Antibody Fv variants against the RecR Toprim domain

The target was the Toprim domain of recombination protein RecR from Finegoldia magna.

Target sequence: SVITVVEDSMNVISIEKTGEYNGKYHVLGGLLSPRDNIAPQDLNLENLFLRCKKDYVKEVILALSPTTNGDLTTNFIIEVLKNEEYNVKVSRIAMGVP

Starting Fv, numbered sequentially along each chain: VH: QVQLQESGPGLVKPSETLSLTCTVSGFSVSSATWHWVRQAPGKGLEWLGVIFSSRFTNYNTPFTSRLTISVDTSKNQFSLKLSSVTAADTAVYYCARALRGGLDHWGQGTLVTVSS VL: EIVLTQSPDFQSVTPKEKVTITCRASQSVFDALHWYQQKPDQSPKLLIKHASTLQSGIPSRFSGSGSGTDFTLTINSLEAEDAATYYCQQDFLLTGTFGQGTKLEIK

Co-folded model of the target and the binder:
Amino acid sequence: SVITVVEDSMNVISIEKTGEYNGKYHVLGGLLSPRDNIAPQDLNLENLFLRCKKDYVKEVILALSPTTNGDLTTNFIIEVLKNEEYNVKVSRIAMGVP
Amino acid sequence: QVQLQESGPGLVKPSETLSLTCTVSGFSVSSATWHWVRQAPGKGLEWLGVIFSSRFTNYNTPFTSRLTISVDTSKNQFSLKLSSVTAADTAVYYCARALRGGLDHWGQGTLVTVSS
Amino acid sequence: EIVLTQSPDFQSVTPKEKVTITCRASQSVFDALHWYQQKPDQSPKLLIKHASTLQSGIPSRFSGSGSGTDFTLTINSLEAEDAATYYCQQDFLLTGTFGQGTKLEIK
């Protein structure tokens, strides 16, 4: 299966309006932020990694904001998925650009 | 050869901050995840926390308010600060590397005693 | 908040016998379970990672098995140098907690 990771539920609506995606979503509930003291344990990351192990996920698509915090969050998720042998393909898309 | 070496004061007064540095040689500190583990005399291993190559950290729950782990890439080092120490923090402190799971390289450990 | 419980806490064993140490996790850690050996006054040494992968330089008498919540470290023919304390550790979900340890002594 394919999971697209988004920042909040409004992002789900935006992607659904394209009519071109038929996979599942994972809503993080925010982004990592050193300034705001938002660390990995403050986001819905544990369930993402659990889903990747349980559900035969073939691909994870990271659809996070192209901001400093979005990039930090993207890089962290890539680090965990690649370094912990999840055996998934990881892709990134630019938000607002299909 | 990857080598890790802990350094810092062996004696710290109660209520002060315990500060240790792990010097990494033979490998870039930016390319793995780095852990601190401690062992009180006669006791088991206690995981303190991890710092990822992205600089984010995760700490064992009892230490979240007192522990800071950081990286200095220019010196190829990572560090531990544990504030407000008591005698219960007396332990051998180890730094360790994780690469694709498991702690595959450890420092030799340094004893830190918390005493007046 | 994953708790690892090892069994037994202590075992006295005759050389050349088979030794089995277990580690039980309070919730599934899949295969993210690793085994370490620590001799007195030494740093821990990684023996097995991901439940069953023997590390380079570790004698083949050591083996690991299990997944999910129940894991086993086996020493097939105990040697005197194997007297040590053994720890399991999980590193699933961004943590790195250890079991309480199992001390092996030689009779």

All structures and effects were obtained by computation, not by experiment.

(1) In the mutant combining heavy-chain phenylalanine 52 to threonine, light-chain phenylalanine 30 to leucine and light-chain aspartate 91 to serine, the predicted interaction was greatly strengthened. The starting Fv could not be placed reliably, whereas Thr52 (CDR-H2) now rested against target Glu79, Leu30 (CDR-L1) covered target Phe49 and Leu50, and Ser91 (CDR-L3) hydrogen-bonded to target Glu84. Smaller side chains may have allowed a closer fit, although their contributions were not separated. This mutant became the parent.

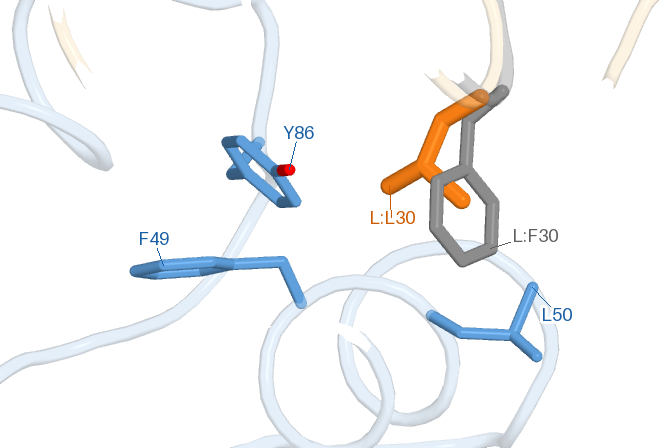
Light-chain phenylalanine 30 (gray, overlaid on the new pose) to leucine (orange), with target Phe49, Leu50 and Tyr86 (blue). The close-ups each come from a single predicted structure, whose polar contacts are dashed; only those that persist from model to model count as bonds in the text.

(2) With heavy-chain phenylalanine 56 to tyrosine and light-chain serine 91 back to aspartate, modelled engagement intensified. Tyr56 (CDR-H2) kept the ring's contacts with target Leu72 and Phe76 and added Pro40. Asp91 hydrogen-bonded to target Asn83 instead of Glu84. Target Asn83 also gained bonds to heavy-chain Gly101 and light-chain His50 while losing one to heavy-chain Thr33. Either the broader packing or the rearranged bonds could have helped, and both substitutions were carried forward.

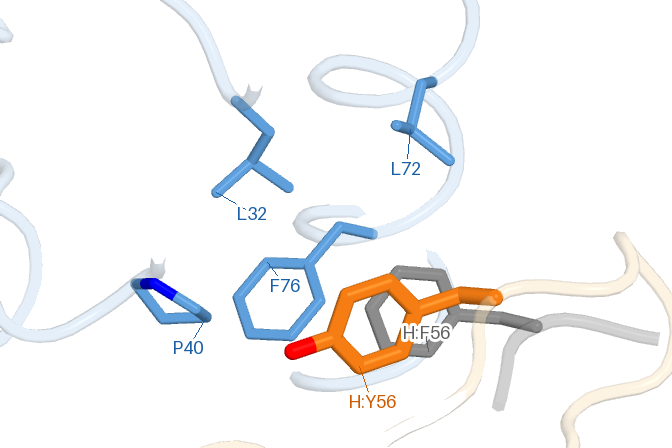
Heavy-chain phenylalanine 56 to tyrosine, with target Leu32, Pro40, Leu72 and Phe76.

(3) Changing heavy-chain glycine 101 and light-chain aspartates 31 and 91 all to leucine seemed to hurt predicted binding severely. In the parent, the Gly101 backbone (CDR-H3) and Asp91 hydrogen-bonded to target Asn83, and Asp31 (CDR-L1) formed a salt bridge with target Lys53. The mutant had no dependable placement, plausibly because nonpolar bulk did not suit these polar partners.

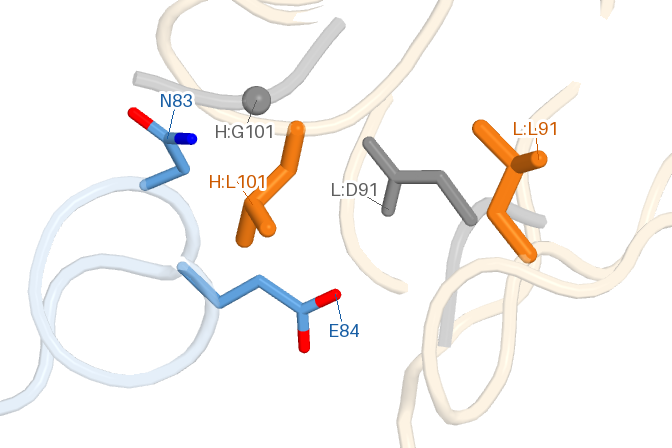
Heavy-chain glycine 101 and light-chain aspartate 91 to leucine, with target Asn83 and Glu84.

(4) Light-chain leucine 93 to tyrosine weakened predicted affinity. Leu93 (CDR-L3) had lain against target Phe49 and Phe76, with a backbone hydrogen bond to Glu84. Tyr93 additionally reached target Pro40 and Leu45 and bonded instead to the Glu46 backbone. Heavy-chain contacts also rearranged, with Ser53 losing target Glu79 and Ser54 losing Asn75, so accommodating the ring may have carried a cost elsewhere. The parent was retained.

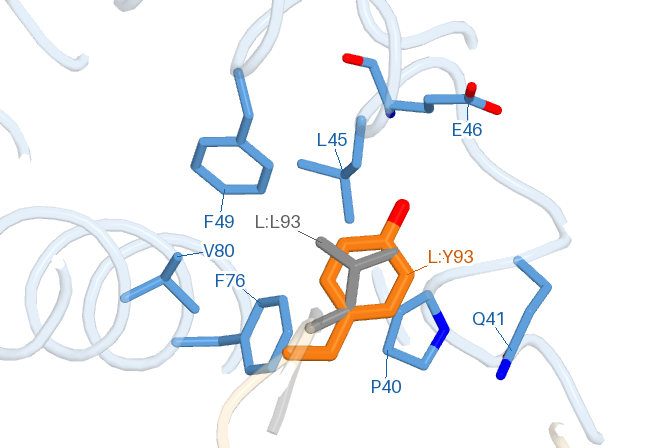
Light-chain leucine 93 to tyrosine, with target Pro40, Leu45, Glu46, Phe49 and Phe76.

(5) Where heavy-chain glycine 101 to tyrosine accompanied light-chain alanine 32 to isoleucine, computed affinity fell sharply. Gly101 had bonded to target Asn83 through its backbone, and Ala32 (CDR-L1) had sat against target Glu84. No reliable complex emerged, suggesting too little room for a large side chain at one or both sites.

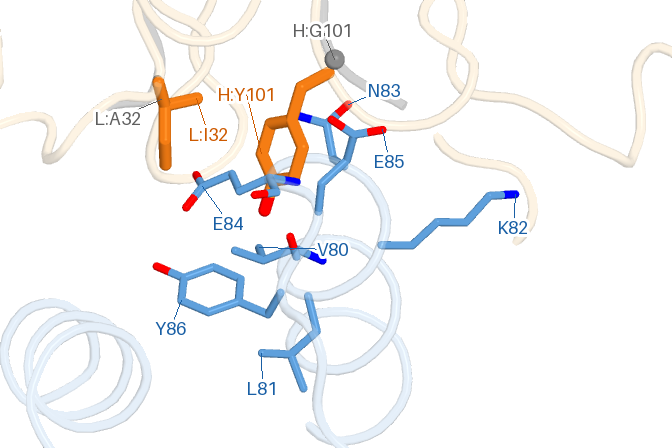
Heavy-chain glycine 101 to tyrosine and light-chain alanine 32 to isoleucine, overlaid on the parent's pose, with target Val80 through Tyr86.

(6) In the mutant carrying light-chain phenylalanine 92 to leucine and leucine 93 to isoleucine, the predicted interaction was greatly weakened. Phe92 (CDR-L3) had contacted target Glu46 and Glu84, and Leu93 target Phe49 and Phe76, but the mutant's position was uncertain. Both replacements were hydrophobic, so side-chain shape probably mattered in this loop.

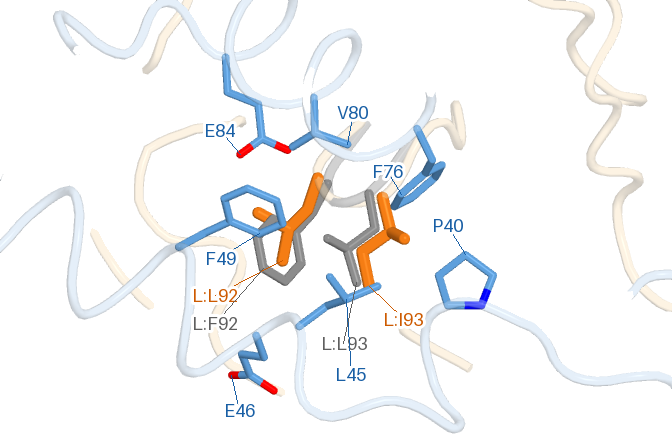
Light-chain phenylalanine 92 to leucine and leucine 93 to isoleucine, overlaid on the parent's pose, with target Glu46, Phe49, Phe76 and Glu84.

(7) With heavy-chain tyrosine 56 to valine, heavy-chain leucine 99 to tryptophan and light-chain leucine 93 to valine, modelled engagement faded markedly. Tyr56 and Leu93 had both met target Phe76, while Leu99 (CDR-H3) only grazed target Lys82. The mutant lacked a well-defined pose. The valines may have fallen short of the hydrophobic surface, or tryptophan may have crowded the interface.

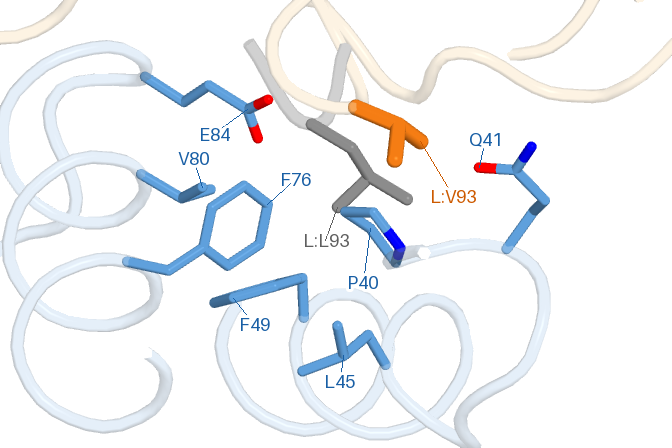
Light-chain leucine 93 to valine, overlaid on the parent's pose, with target Phe49, Phe76 and Glu84.

(8) Light-chain leucine 30 to isoleucine seemed to do little to predicted binding. Ile30 kept target Phe49 and Leu50 and also reached Lys53, while heavy-chain Ser54 lost contact with target Asn75. This helical patch apparently accepted either aliphatic isomer. The parent kept Leu30.

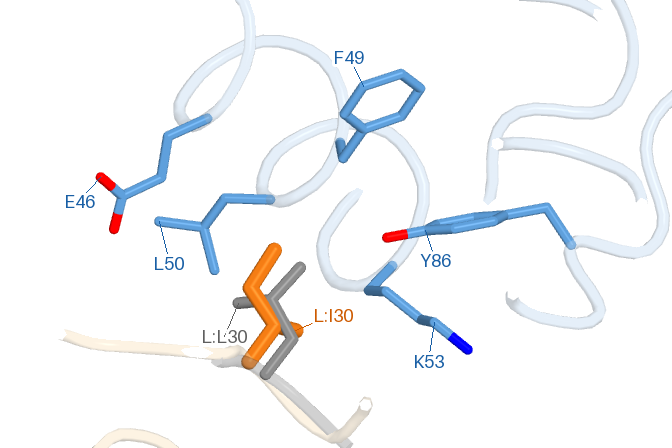
Light-chain leucine 30 to isoleucine, with target Phe49, Leu50 and Lys53.

(9) Heavy-chain glycine 101 to glutamate, with light-chain lysine 49 to leucine and leucine 94 to histidine, greatly weakened expected affinity. In the parent, Gly101 bonded to target Asn83, framework Lys49 formed a salt bridge with target Glu85, and Leu94 (CDR-L3) nestled against target Phe76, Val80 and Asn83. The mutant could not be positioned with confidence. Crowding, the missing charge pair and a polar ring on a largely nonpolar patch were all possible causes.

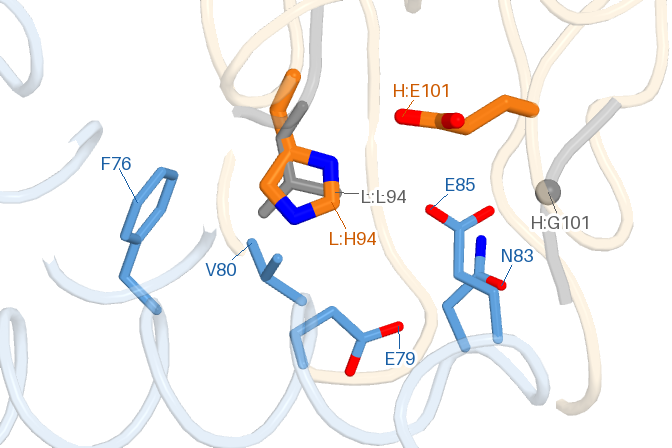
Light-chain leucine 94 to histidine and heavy-chain glycine 101 to glutamate, with target Phe76, Val80, Asn83 and Glu85.

(10) Where heavy-chain arginine 55 was changed to glycine, predicted affinity was essentially preserved. Neither residue made a persistent target contact from this CDR-H2 position, which probably explained the tolerance. The substitution was not carried forward.

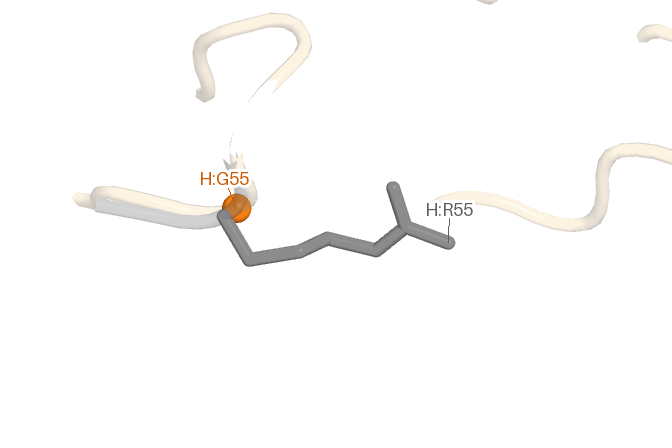
Heavy-chain arginine 55 to glycine, with no target residue near enough to draw.

(11) In the mutant with heavy-chain serine 31 to phenylalanine, serine 54 to alanine and arginine 100 to lysine, the computed interaction was much weakened. Phe31 (CDR-H1) lost a marginal contact with target Lys82, and Ala54 (CDR-H2) left target Asn75 and merely brushed Glu79. Lys100 (CDR-H3) bonded to the target Lys82 backbone, whereas arginine had lain against Glu85. The Fv shifted, losing hydrogen bonds from heavy-chain Ser53 to target Glu79 and from heavy-chain Gly101 to the target Asn83 backbone, which may have outweighed the new bond.

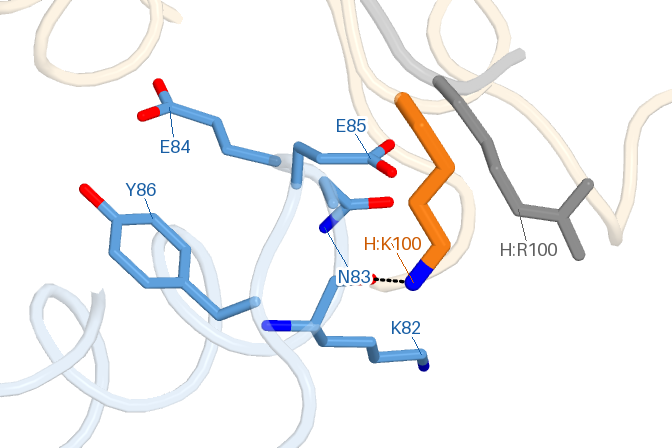
Heavy-chain arginine 100 to lysine, the parent overlaid on the new pose, with target Lys82 through Tyr86.

(12) With heavy-chain tyrosine 56 to arginine, light-chain phenylalanine 92 to tyrosine and light-chain leucine 94 to isoleucine, predicted engagement dropped steeply. Tyr56 and Leu94 had shared target Phe76, and Phe92 had met target Glu46 and Glu84. No trustworthy pose remained. A charge facing the hydrophobic patch was a plausible cause, although the two conservative substitutions could not be excluded.

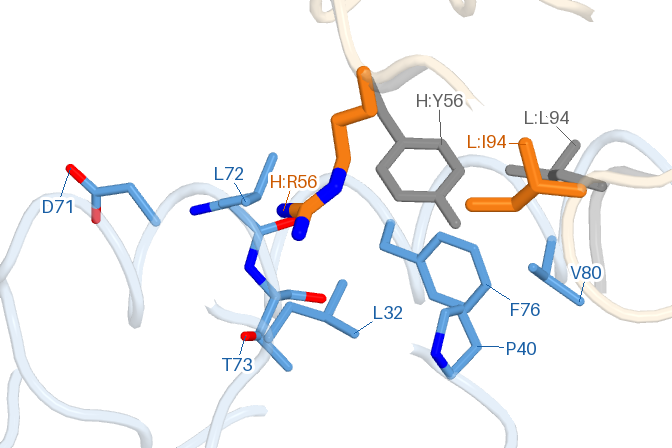
Heavy-chain tyrosine 56 to arginine and light-chain leucine 94 to isoleucine, overlaid on the parent's pose, with target Pro40, Leu72, Phe76 and Val80.

(13) Light-chain histidine 50 to tyrosine with leucine 94 to glutamine seemed to hurt modelled binding badly. His50 (CDR-L2) had hydrogen-bonded to target Glu85 and the Asn83 backbone, whereas Tyr50 bonded only to Asn83. Gln94 kept target Phe76 but lost Val80 and Asn83, and heavy-chain Gly101 also lost a bond to target Asn83. Both reduced packing and a thinner polar network may have contributed.

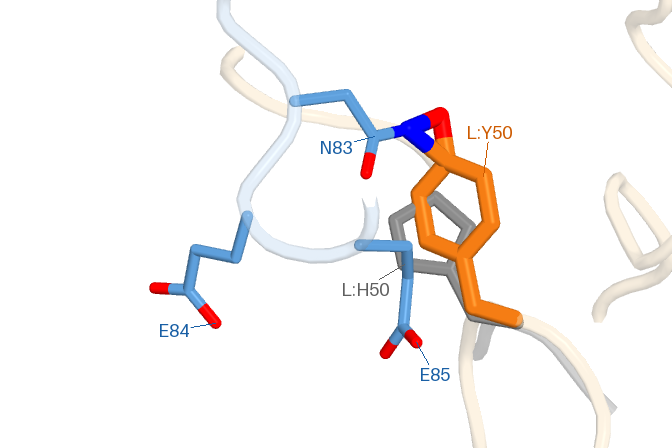
Light-chain histidine 50 to tyrosine, with target Asn83, Glu84 and Glu85.

(14) Heavy-chain asparagine 58 to leucine improved predicted affinity. Asn58 (CDR-H2) had made no lasting contact, but Leu58 reached target Pro40, and heavy-chain Leu99 settled against target Lys82. The added nonpolar packing apparently outweighed changes at target Glu84, which lost contacts with light-chain Ala32, Phe92 and Leu93 and came near the like charges of light-chain Asp31 and Asp91. This mutant became the parent.

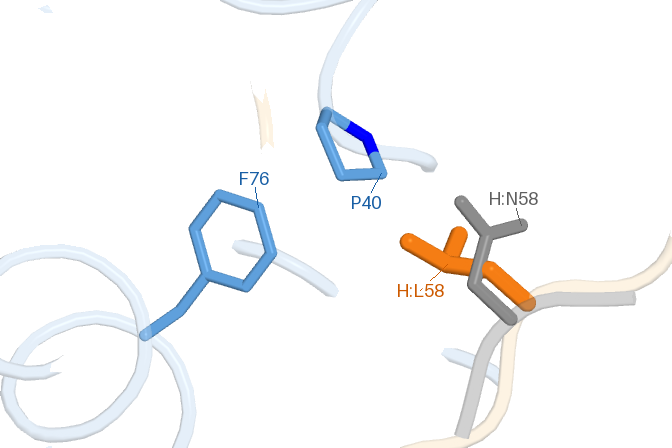
Heavy-chain asparagine 58 to leucine, with target Pro40 and Phe76.

(15) Where light-chain aspartate 91 was changed to isoleucine, predicted affinity declined. The substitution removed a negative charge near target Glu84 but also the hydrogen bond to Asn83, and Ile91 scarcely reached either residue. Heavy-chain Leu99 also lost its packing against target Lys82. The bond was probably worth more than any relief of repulsion, and Asp91 was retained.

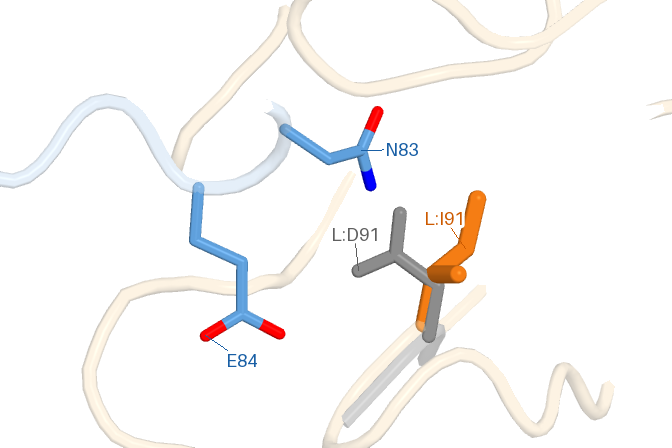
Light-chain aspartate 91 to isoleucine, with target Asn83 and Glu84.

Mutant 14 ranked highest, with predicted binding far better than that of the starting Fv. It differed from the start by heavy-chain Thr52, Tyr56 and Leu58 and light-chain Leu30.

Final sequence: VH: QVQLQESGPGLVKPSETLSLTCTVSGFSVSSATWHWVRQAPGKGLEWLGVITSSRYTLYNTPFTSRLTISVDTSKNQFSLKLSSVTAADTAVYYCARALRGGLDHWGQGTLVTVSS VL: EIVLTQSPDFQSVTPKEKVTITCRASQSVLDALHWYQQKPDQSPKLLIKHASTLQSGIPSRFSGSGSGTDFTLTINSLEAEDAATYYCQQDFLLTGTFGQGTKLEIK

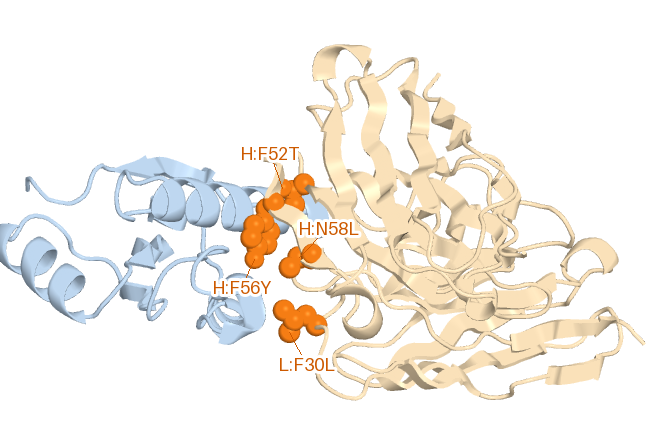
The final complex, with the target pale blue, the Fv pale orange and side chains differing from the start as orange spheres.

The predictions favored nonpolar side chains on the target's hydrophobic helical surfaces: an aromatic ring at heavy-chain 56 over target Pro40, Leu72 and Phe76, and leucine at heavy-chain 58 beside Pro40. They also favored leucine or isoleucine at light-chain 30 against target Phe49 and Leu50, and leucines at light-chain 93 and 94 against target Phe49, Phe76 and Val80.

At polar sites, the favored design offered small hydroxyl residues at heavy-chain 52 to 54 to target Glu79, and surrounded target Asn83 with the heavy-chain Gly101 backbone and light-chain His50 and Asp91. Light-chain Asp31 and Lys49 paired with target Lys53 and Glu85, respectively.

The predictions disfavored tyrosine at light-chain 93 and isoleucine at light-chain 91, each tested alone. They also argued against replacing heavy-chain Gly101, removing the ring at heavy-chain 56 or altering light-chain Phe92 or Leu94, although that evidence came only from combined substitutions.